User: My target is a transcription regulator PadR N-terminal domain-containing protein: MKGTHLGEFEELVLLTIASLVNNAYSVAICDELSKHAERTVKLGVVHAVLNRLEEKGLAKSELGEATATRGGKRKRFYVPTGAGKASLVRAKEIRDQLWQKIPNLTLKQI

The starting nanobody is: DVQLQASGGGSVQAGGSLRLSCVASQNLSIFYFLGWYRQVPGSQRERVALIVGYNPQYAGSVEGRFTISRDNAKNSIYLQMNNLKPEDSAVYYCRAANDGDYWGQGTQVTVSS

Backbone model:
């Protein structure tokens, strides 16, 4: 996907942020993506995508408070911005429009 | 633009309680992060409480004694401060953040021993 649209993996990361509702930090995002993608997603890749999403204004983050559960380390929490949510809705609308045009027989195996 | 009006500060003896209020000029749902910070003259402003959406978190120095909350119907953020100590004396500032970053004007809390 090129231009003003989300890349495929960027969209998956942003959806995962939205699905983790107020508890989206890099390790949690990575774990949730790995579970749903049925594959190992590397933490370094997730960090790179999170940085890009923030640079594009599609996500925003805030460093949380230290907790004993992580040896006093702080989690960086991510949320989708208004622009991020709009991008997700638009991406879904485009896909829904194209899915509607696929003859039912073509997708029987799915 | 967003404006935040902080209130509820005052003087109290150690062990006492205060409730700070912060009224936003816009609906709280437009903010991703809400917080309370405090500053003693000559020091950097420090965060004491943060809400990520509806998930509150606290600095270790105030955990168990302070409670941050939000009331969307009143466009208000609160900080309930219990068992106050002299080291809690500071100017307290509320913060609301979305794509922008907005601060209240501050309210003084003074705790005497």
């Amino acid at each position: 996907m090129k231009g003003t649209h989300l890349g495929e993996f960027e969209e998956l990361v942003l959806l995962t942020i939205a699905s983790l509702v107020n508890n989206a930090y890099s390790v949690a995002i990575c774990d949730e993506l790995s579970k749903h993608a049925e594959r190992t997603v590397k933490l370094g890749v997730v960090h790179a995508v999170l940085n890009r999403l923030e640079e594009k204004g599609l996500a925003k983050s805030e460093l949380g408070e230290a907790t004993a559960t992580r040896g006093g380390k702080r989690k960086r929490f991510y949320v989708p911005t208004g622009a991020g949510k709009a991008s997700l809705v638009r991406a879904k609308e485009i896909r829904d429009q194209l899915w509607q045009k696929i003859p039912n027989l073509t997708l029987k195996q799915i | 633009d967003v404006q935040l009006q902080a209130s509820g500060g005052g003087s109290v003896q150690a062990g006492g309680s205060l409730r700070l209020s912060c009224v936003a000029s816009q609906n709280l749902s437009i903010f991703y992060f809400l917080g309370w910070y405090r500053q003693v003259p000559g020091s950097q402003r420090e965060r004491v409480a943060l809400i990520v959406g509806y998930n509150p978190q606290y600095a270790g120095s105030v955990e168990g004694r302070f409670t941050i909350s939000r009331d969307n119907a009143k466009n208000s953020i609160y900080l309930q401060m219990n068992n106050l100590k002299p080291e809690d004396s500071a100017v307290y500032y509320c913060r609301a953040a979305n794509d922008g970053d907005y601060w209240g004007q501050g309210t003084q809390v003074t705790v005497s021993s």

How does it sit?

Advisor: Every structure and binding effect here is computed, with nothing measured. Numbering runs sequentially along each chain, without an antibody scheme.

In CDR1, Phe33 lies across target strand residues Lys60, Ser61, Glu62 and Val79, and Tyr32 also meets Val79. Framework Arg47 forms salt bridges with target Glu62 and Glu65, while CDR3's Arg95 also pairs with Glu62. In CDR2, Leu50 touches target Glu62, Val52 rests on target Asn22 and Phe77, and Gln57 hydrogen-bonds to target Glu65's backbone.

User: Does Tyr58Val improve binding, or is it a liability?

Advisor: It improves predicted binding and becomes the baseline. Both side chains only graze target Glu65, so the contacts don't explain the gain.

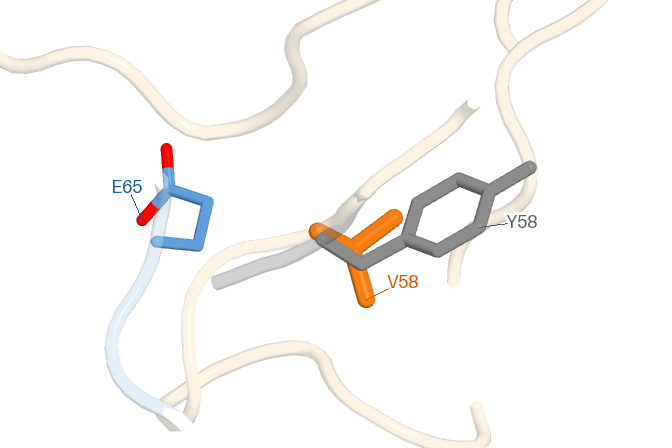
Tyr58Val near target Glu65, with the old side chain gray, the new orange and the target blue. The close-ups each come from a single predicted structure, whose polar contacts are dashed; the text follows the consensus of the predictions, so the two can differ.

User: Do Phe33Thr and Gln57His raise, lower or preserve binding?

Advisor: They lower it sharply in the prediction, leaving no reliable pose. Threonine probably cannot cover the target strands as Phe33 does, but disturbing Gln57's hydrogen bond may also matter.

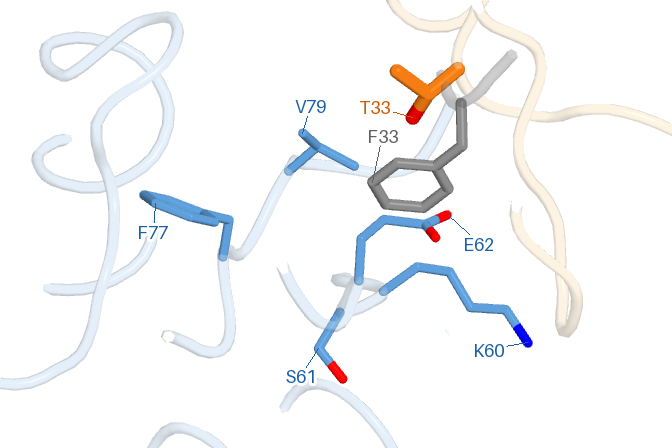
Phe33Thr with target Lys60, Ser61, Glu62, Phe77 and Val79.

User: Is the variant with Phe33Asn, Gln57Arg and Ala59Tyr worse than the baseline?

Advisor: Yes, it is predicted to be far worse, and its placement is uncertain. The aromatic ring goes again, while larger side chains arrive near target Glu65.

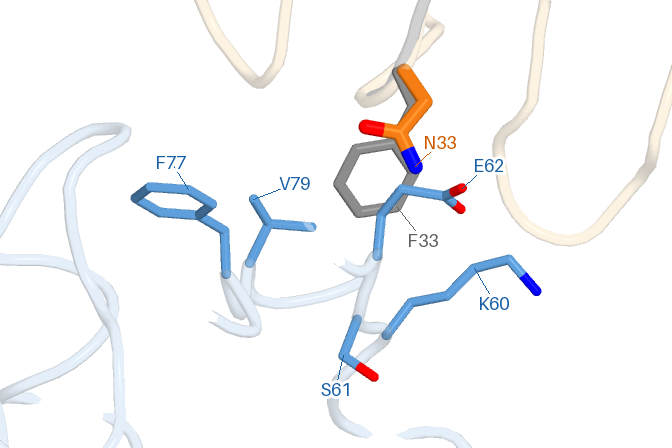
Phe33Asn, overlaid on the earlier pose, with target Lys60, Glu62 and Val79.

User: I'm thinking about Leu50Arg with Asn55Ser. Worth it?

Advisor: Probably not; predicted binding falls steeply, with no dependable pose. In the baseline, Leu50 contacts target Glu62 and Asn55 bonds to target Asn22's backbone. Arginine may be too bulky despite its complementary charge, or serine too short.

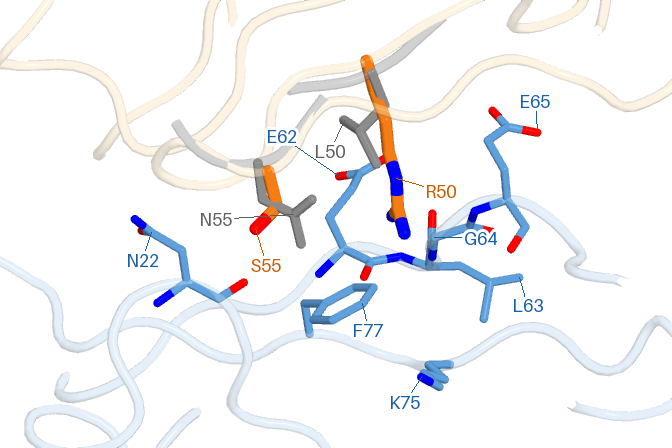
Leu50Arg and Asn55Ser, overlaid on the earlier pose, with target Asn22 and Glu62.

User: Up, down or flat after Tyr32Lys and Val58Ser?

Advisor: Predicted binding is about flat, so the baseline stays. There, Tyr32 touches target Lys60, Val79 and Thr81 and bonds to Gly82's backbone; lysine keeps only Val79. Ser58 still skims target Glu65. New packing of Phe33 on target Phe77 and Asp99 on target Thr81 may compensate.

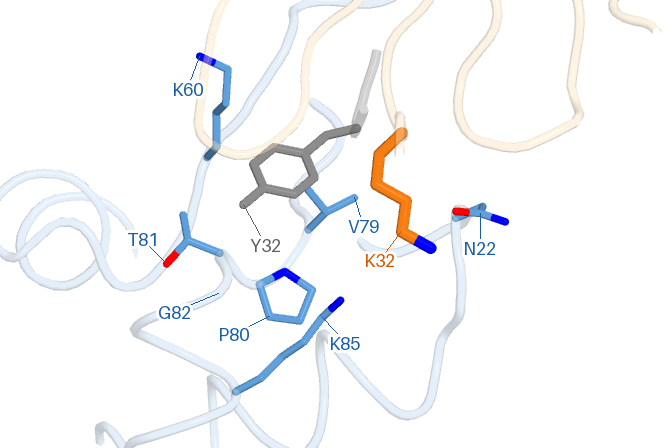
Tyr32Lys with target Lys60, Val79, Thr81 and Gly82.

User: Do Tyr32His, Gly53Tyr and Asp99Glu help or hurt?

Advisor: They help predicted binding, and all join the baseline. His32 keeps target Val79 and hydrogen-bonds to target Lys85. Tyr53 covers target Val21, Asn22 and Val79, where glycine offers almost nothing. The longer Glu99 reaches target Thr81, Gly82 and Ala83, bonding to Ala83's backbone. Binder Asp101 also gains a salt bridge to target Lys60. No single replacement can take the credit.

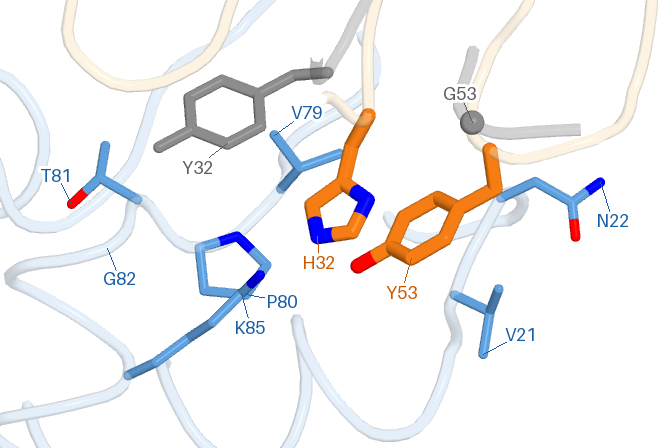
Tyr32His and Gly53Tyr with target Val21, Asn22, Val79 and Lys85.

User: Tell me whether Asn98Asp with Gly100Phe raises, lowers or preserves binding.

Advisor: The pair raises predicted binding and is carried forward. Asn98 hardly engages, whereas Asp98 rests on target Thr81 and bonds to target Gly82's backbone. A carboxylate plausibly suits this helix start, where backbone NH groups are free. Phe100 makes no lasting contact, though it could reshape the loop. Glu99 loses its backbone bond, and Asp101 no longer sits near the like-charged target Glu62.

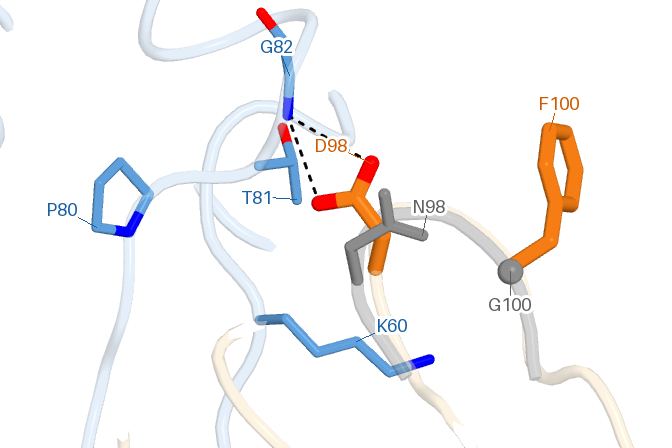
Asn98Asp and Gly100Phe with target Lys60, Thr81 and Gly82.

User: Is His32Tyr worse than the baseline?

Advisor: Yes, modelled binding is far worse. Tyrosine keeps target Val79 but loses Lys85, and binder Asp98 lets go of target Thr81 and Gly82. Histidine seems to fit better alongside this CDR3.

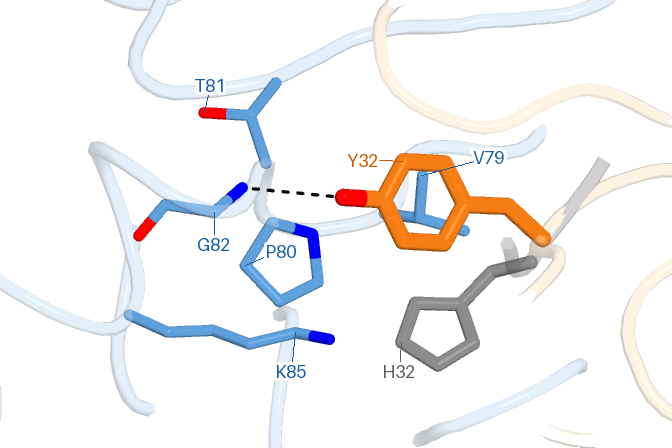
His32Tyr with target Val79, Thr81, Gly82 and Lys85.

User: Are Phe33Tyr, Tyr53Val and Glu99Tyr worth making?

Advisor: Probably not; a large loss is predicted, with no clear pose. The variant adds a hydroxyl against the target strands, shrinks the cover over target Val21 and Val79, and puts a ring by target Thr81. Any could be responsible.

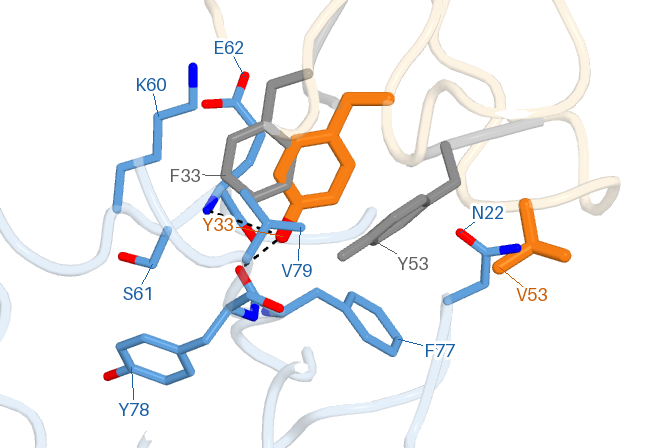
Phe33Tyr and Tyr53Val with target Asn22, Glu62, Phe77 and Val79.

User: Ile30Leu, Asp98Leu and Asp101Val: up, down or flat?

Advisor: Down, by prediction. Leu98 loses the bond to target Gly82, and Val101 the salt bridge to target Lys60; position 30 is peripheral either way. Glu99 picks up bonds to the target helix backbone, apparently too little to compensate.

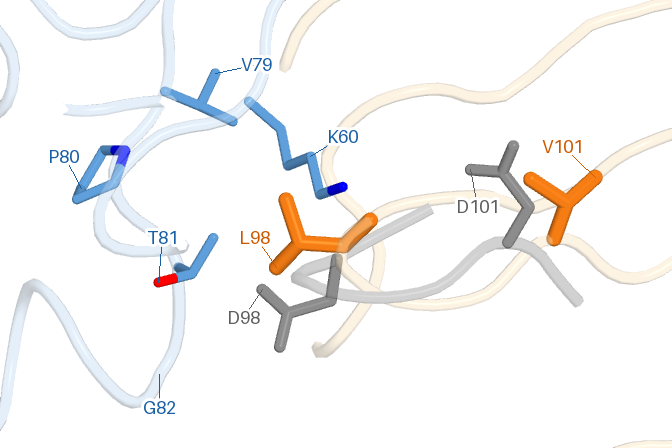
Asp98Leu and Asp101Val with target Lys60, Thr81 and Gly82.

User: Are Val52Met and Ala97Trp an improvement or a liability?

Advisor: A large predicted liability, without a trustworthy pose. Val52 already fits against target Asn22 and Phe77, and Ala97 lies near target Lys60, so either enlargement might crowd the interface.

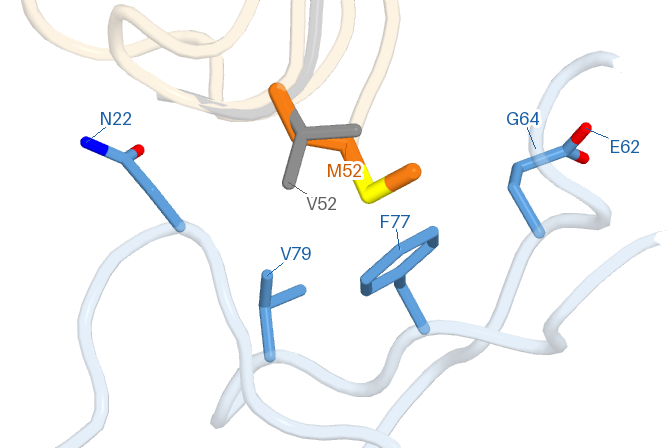
Val52Met with target Asn22 and Phe77.

User: Do Val58Tyr and Asp98Asn raise, lower or preserve binding?

Advisor: They greatly lower expected binding, and no settled pose emerges. Both restore starting residues. Neutral asparagine may hold target Gly82's backbone less well, but the earlier gain at binder position 58 is undone too.

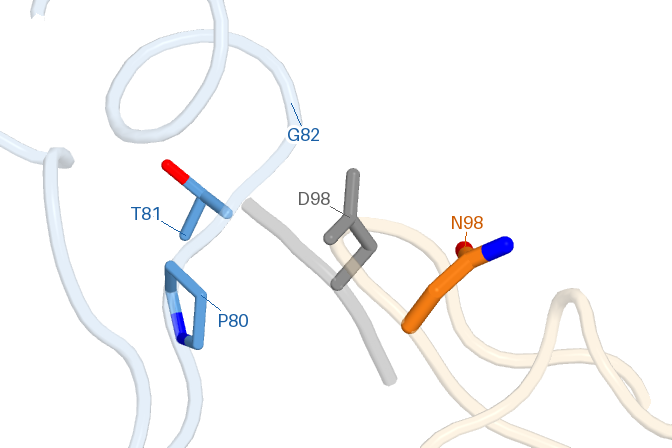
Asp98Asn with target Pro80, Thr81 and Gly82.

User: Is a variant with Val52Gly, Tyr53Ala and Asp98Ser worse?

Advisor: Yes, it is computed to be much worse and cannot be placed reliably. All three side chains shrink, probably giving up packing around target Asn22 and the reach to target Gly82.

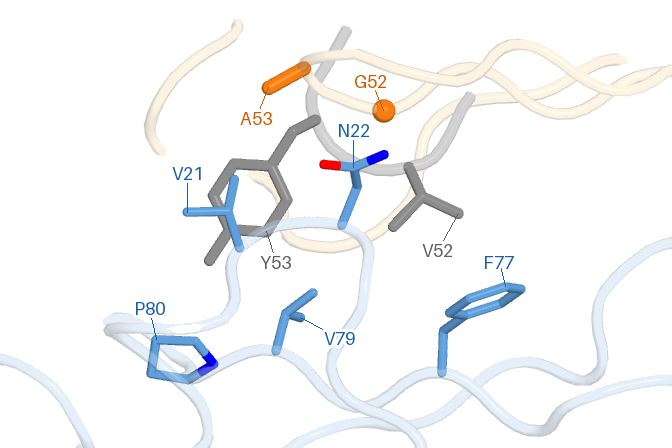
Tyr53Ala and Val52Gly, overlaid on the earlier pose, with target Val21, Asn22, Phe77 and Val79.

User: Would Val52Pro, Gln57Ser and Glu99Asp be worthwhile?

Advisor: Probably not; predicted binding drops heavily and the pose is unresolved. Proline may distort CDR2, while the shorter Ser57 and Asp99 may fall short of target Glu65 and Thr81, respectively.

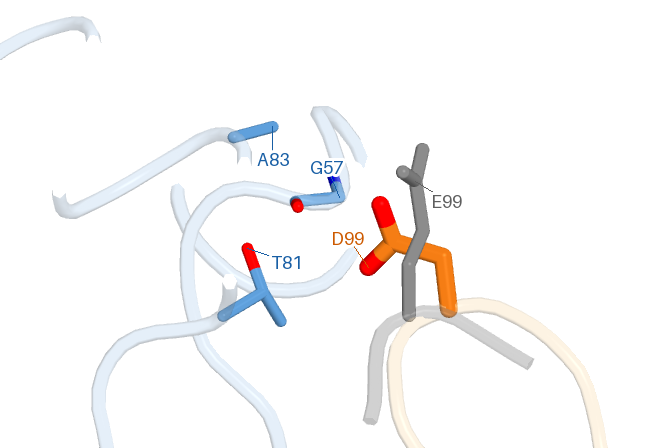
Glu99Asp, overlaid on the earlier pose, with target Gly57, Thr81 and Ala83.

User: Up, down or flat with Phe33Trp, Leu50Ile and Tyr53Ser?

Advisor: Far down in the prediction, with no convincing pose. Tryptophan may overfill Phe33's site on the target strands, and serine cannot match Tyr53's broad packing. Leu50 makes little contact in this baseline, but its role isn't isolated.

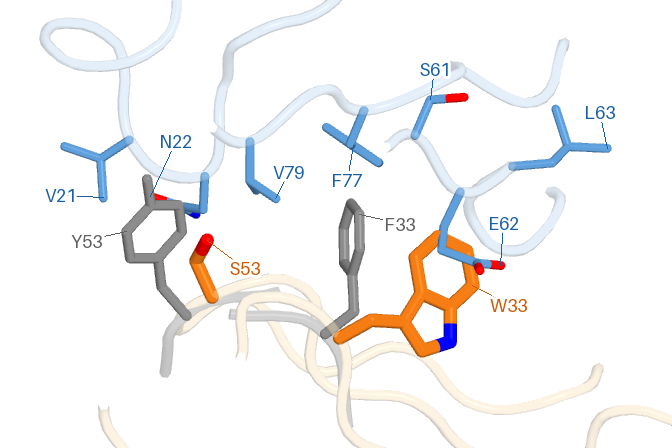
Phe33Trp and Tyr53Ser, overlaid on the earlier pose, with target Val21, Glu62, Phe77 and Val79.

User: Do Val52Leu and Tyr53Met improve binding or harm it?

Advisor: They are predicted to harm it badly, leaving the placement in doubt. Both new residues are hydrophobic, which suggests that the target patch of Val21, Asn22, Phe77 and Val79 also demands a particular shape.

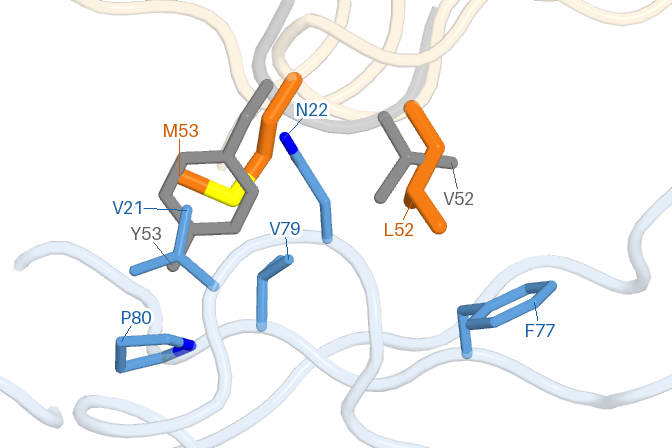
Tyr53Met and Val52Leu with target Val21, Asn22, Phe77 and Val79.

User: Is binding raised, lowered or preserved by Val58Asp with Asp98Leu?

Advisor: Predicted binding is lowered a great deal. Leu98 still touches target Thr81 and bonds through its backbone to target Lys60, but loses the Gly82 bond. Asp58 only brushes target Glu65, yet may repel it, consistent with binder Gln57 losing its hold there.

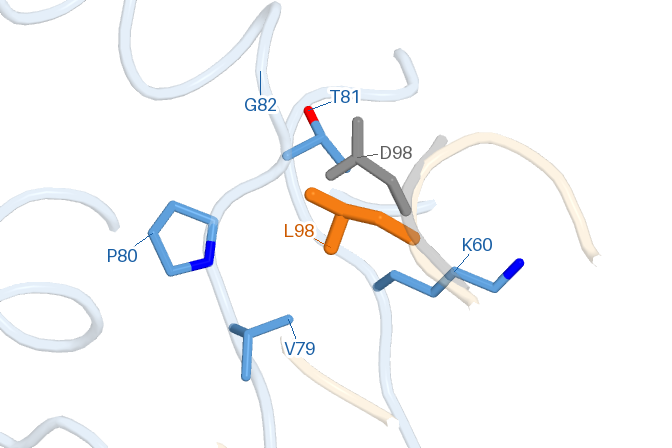
Asp98Leu with target Lys60, Thr81 and Gly82.

User: Which design is best overall?

Advisor: The one carrying Tyr32His, Gly53Tyr, Tyr58Val, Asn98Asp, Asp99Glu and Gly100Phe. It is predicted to bind far better than the start, with a confidently modelled interface: DVQLQASGGGSVQAGGSLRLSCVASQNLSIFHFLGWYRQVPGSQRERVALIVYYNPQVAGSVEGRFTISRDNAKNSIYLQMNNLKPEDSAVYYCRAADEFDYWGQGTQVTVSS

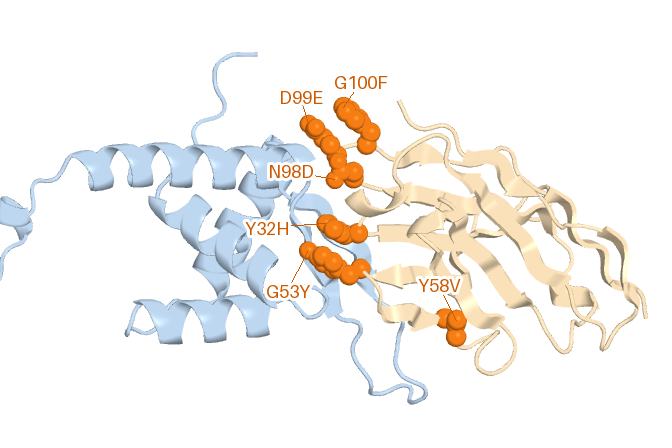
The final complex, with the target pale blue, the binder pale orange and changed side chains as orange spheres.

User: What does this target want from a binder?

Advisor: The predictions favor Phe33 across the target strands, with compact Val52 and aromatic Tyr53 over target Val21, Asn22, Phe77 and Val79. Around these they favor complementary polar groups: Arg47, Arg95 and Gln57 for the target's Glu62 and Glu65 patch, and Asp101 for target Lys60. Near the target helix, they prefer His32 against Lys85 and acidic residues at binder positions 98 and 99.

Single replacements support histidine over tyrosine at 32 in the final setting, and valine over tyrosine at 58. The other cautions come from combined replacements and are less certain: avoid resizing Phe33 or Val52, removing Tyr53's ring, or taking the charge from Asp98.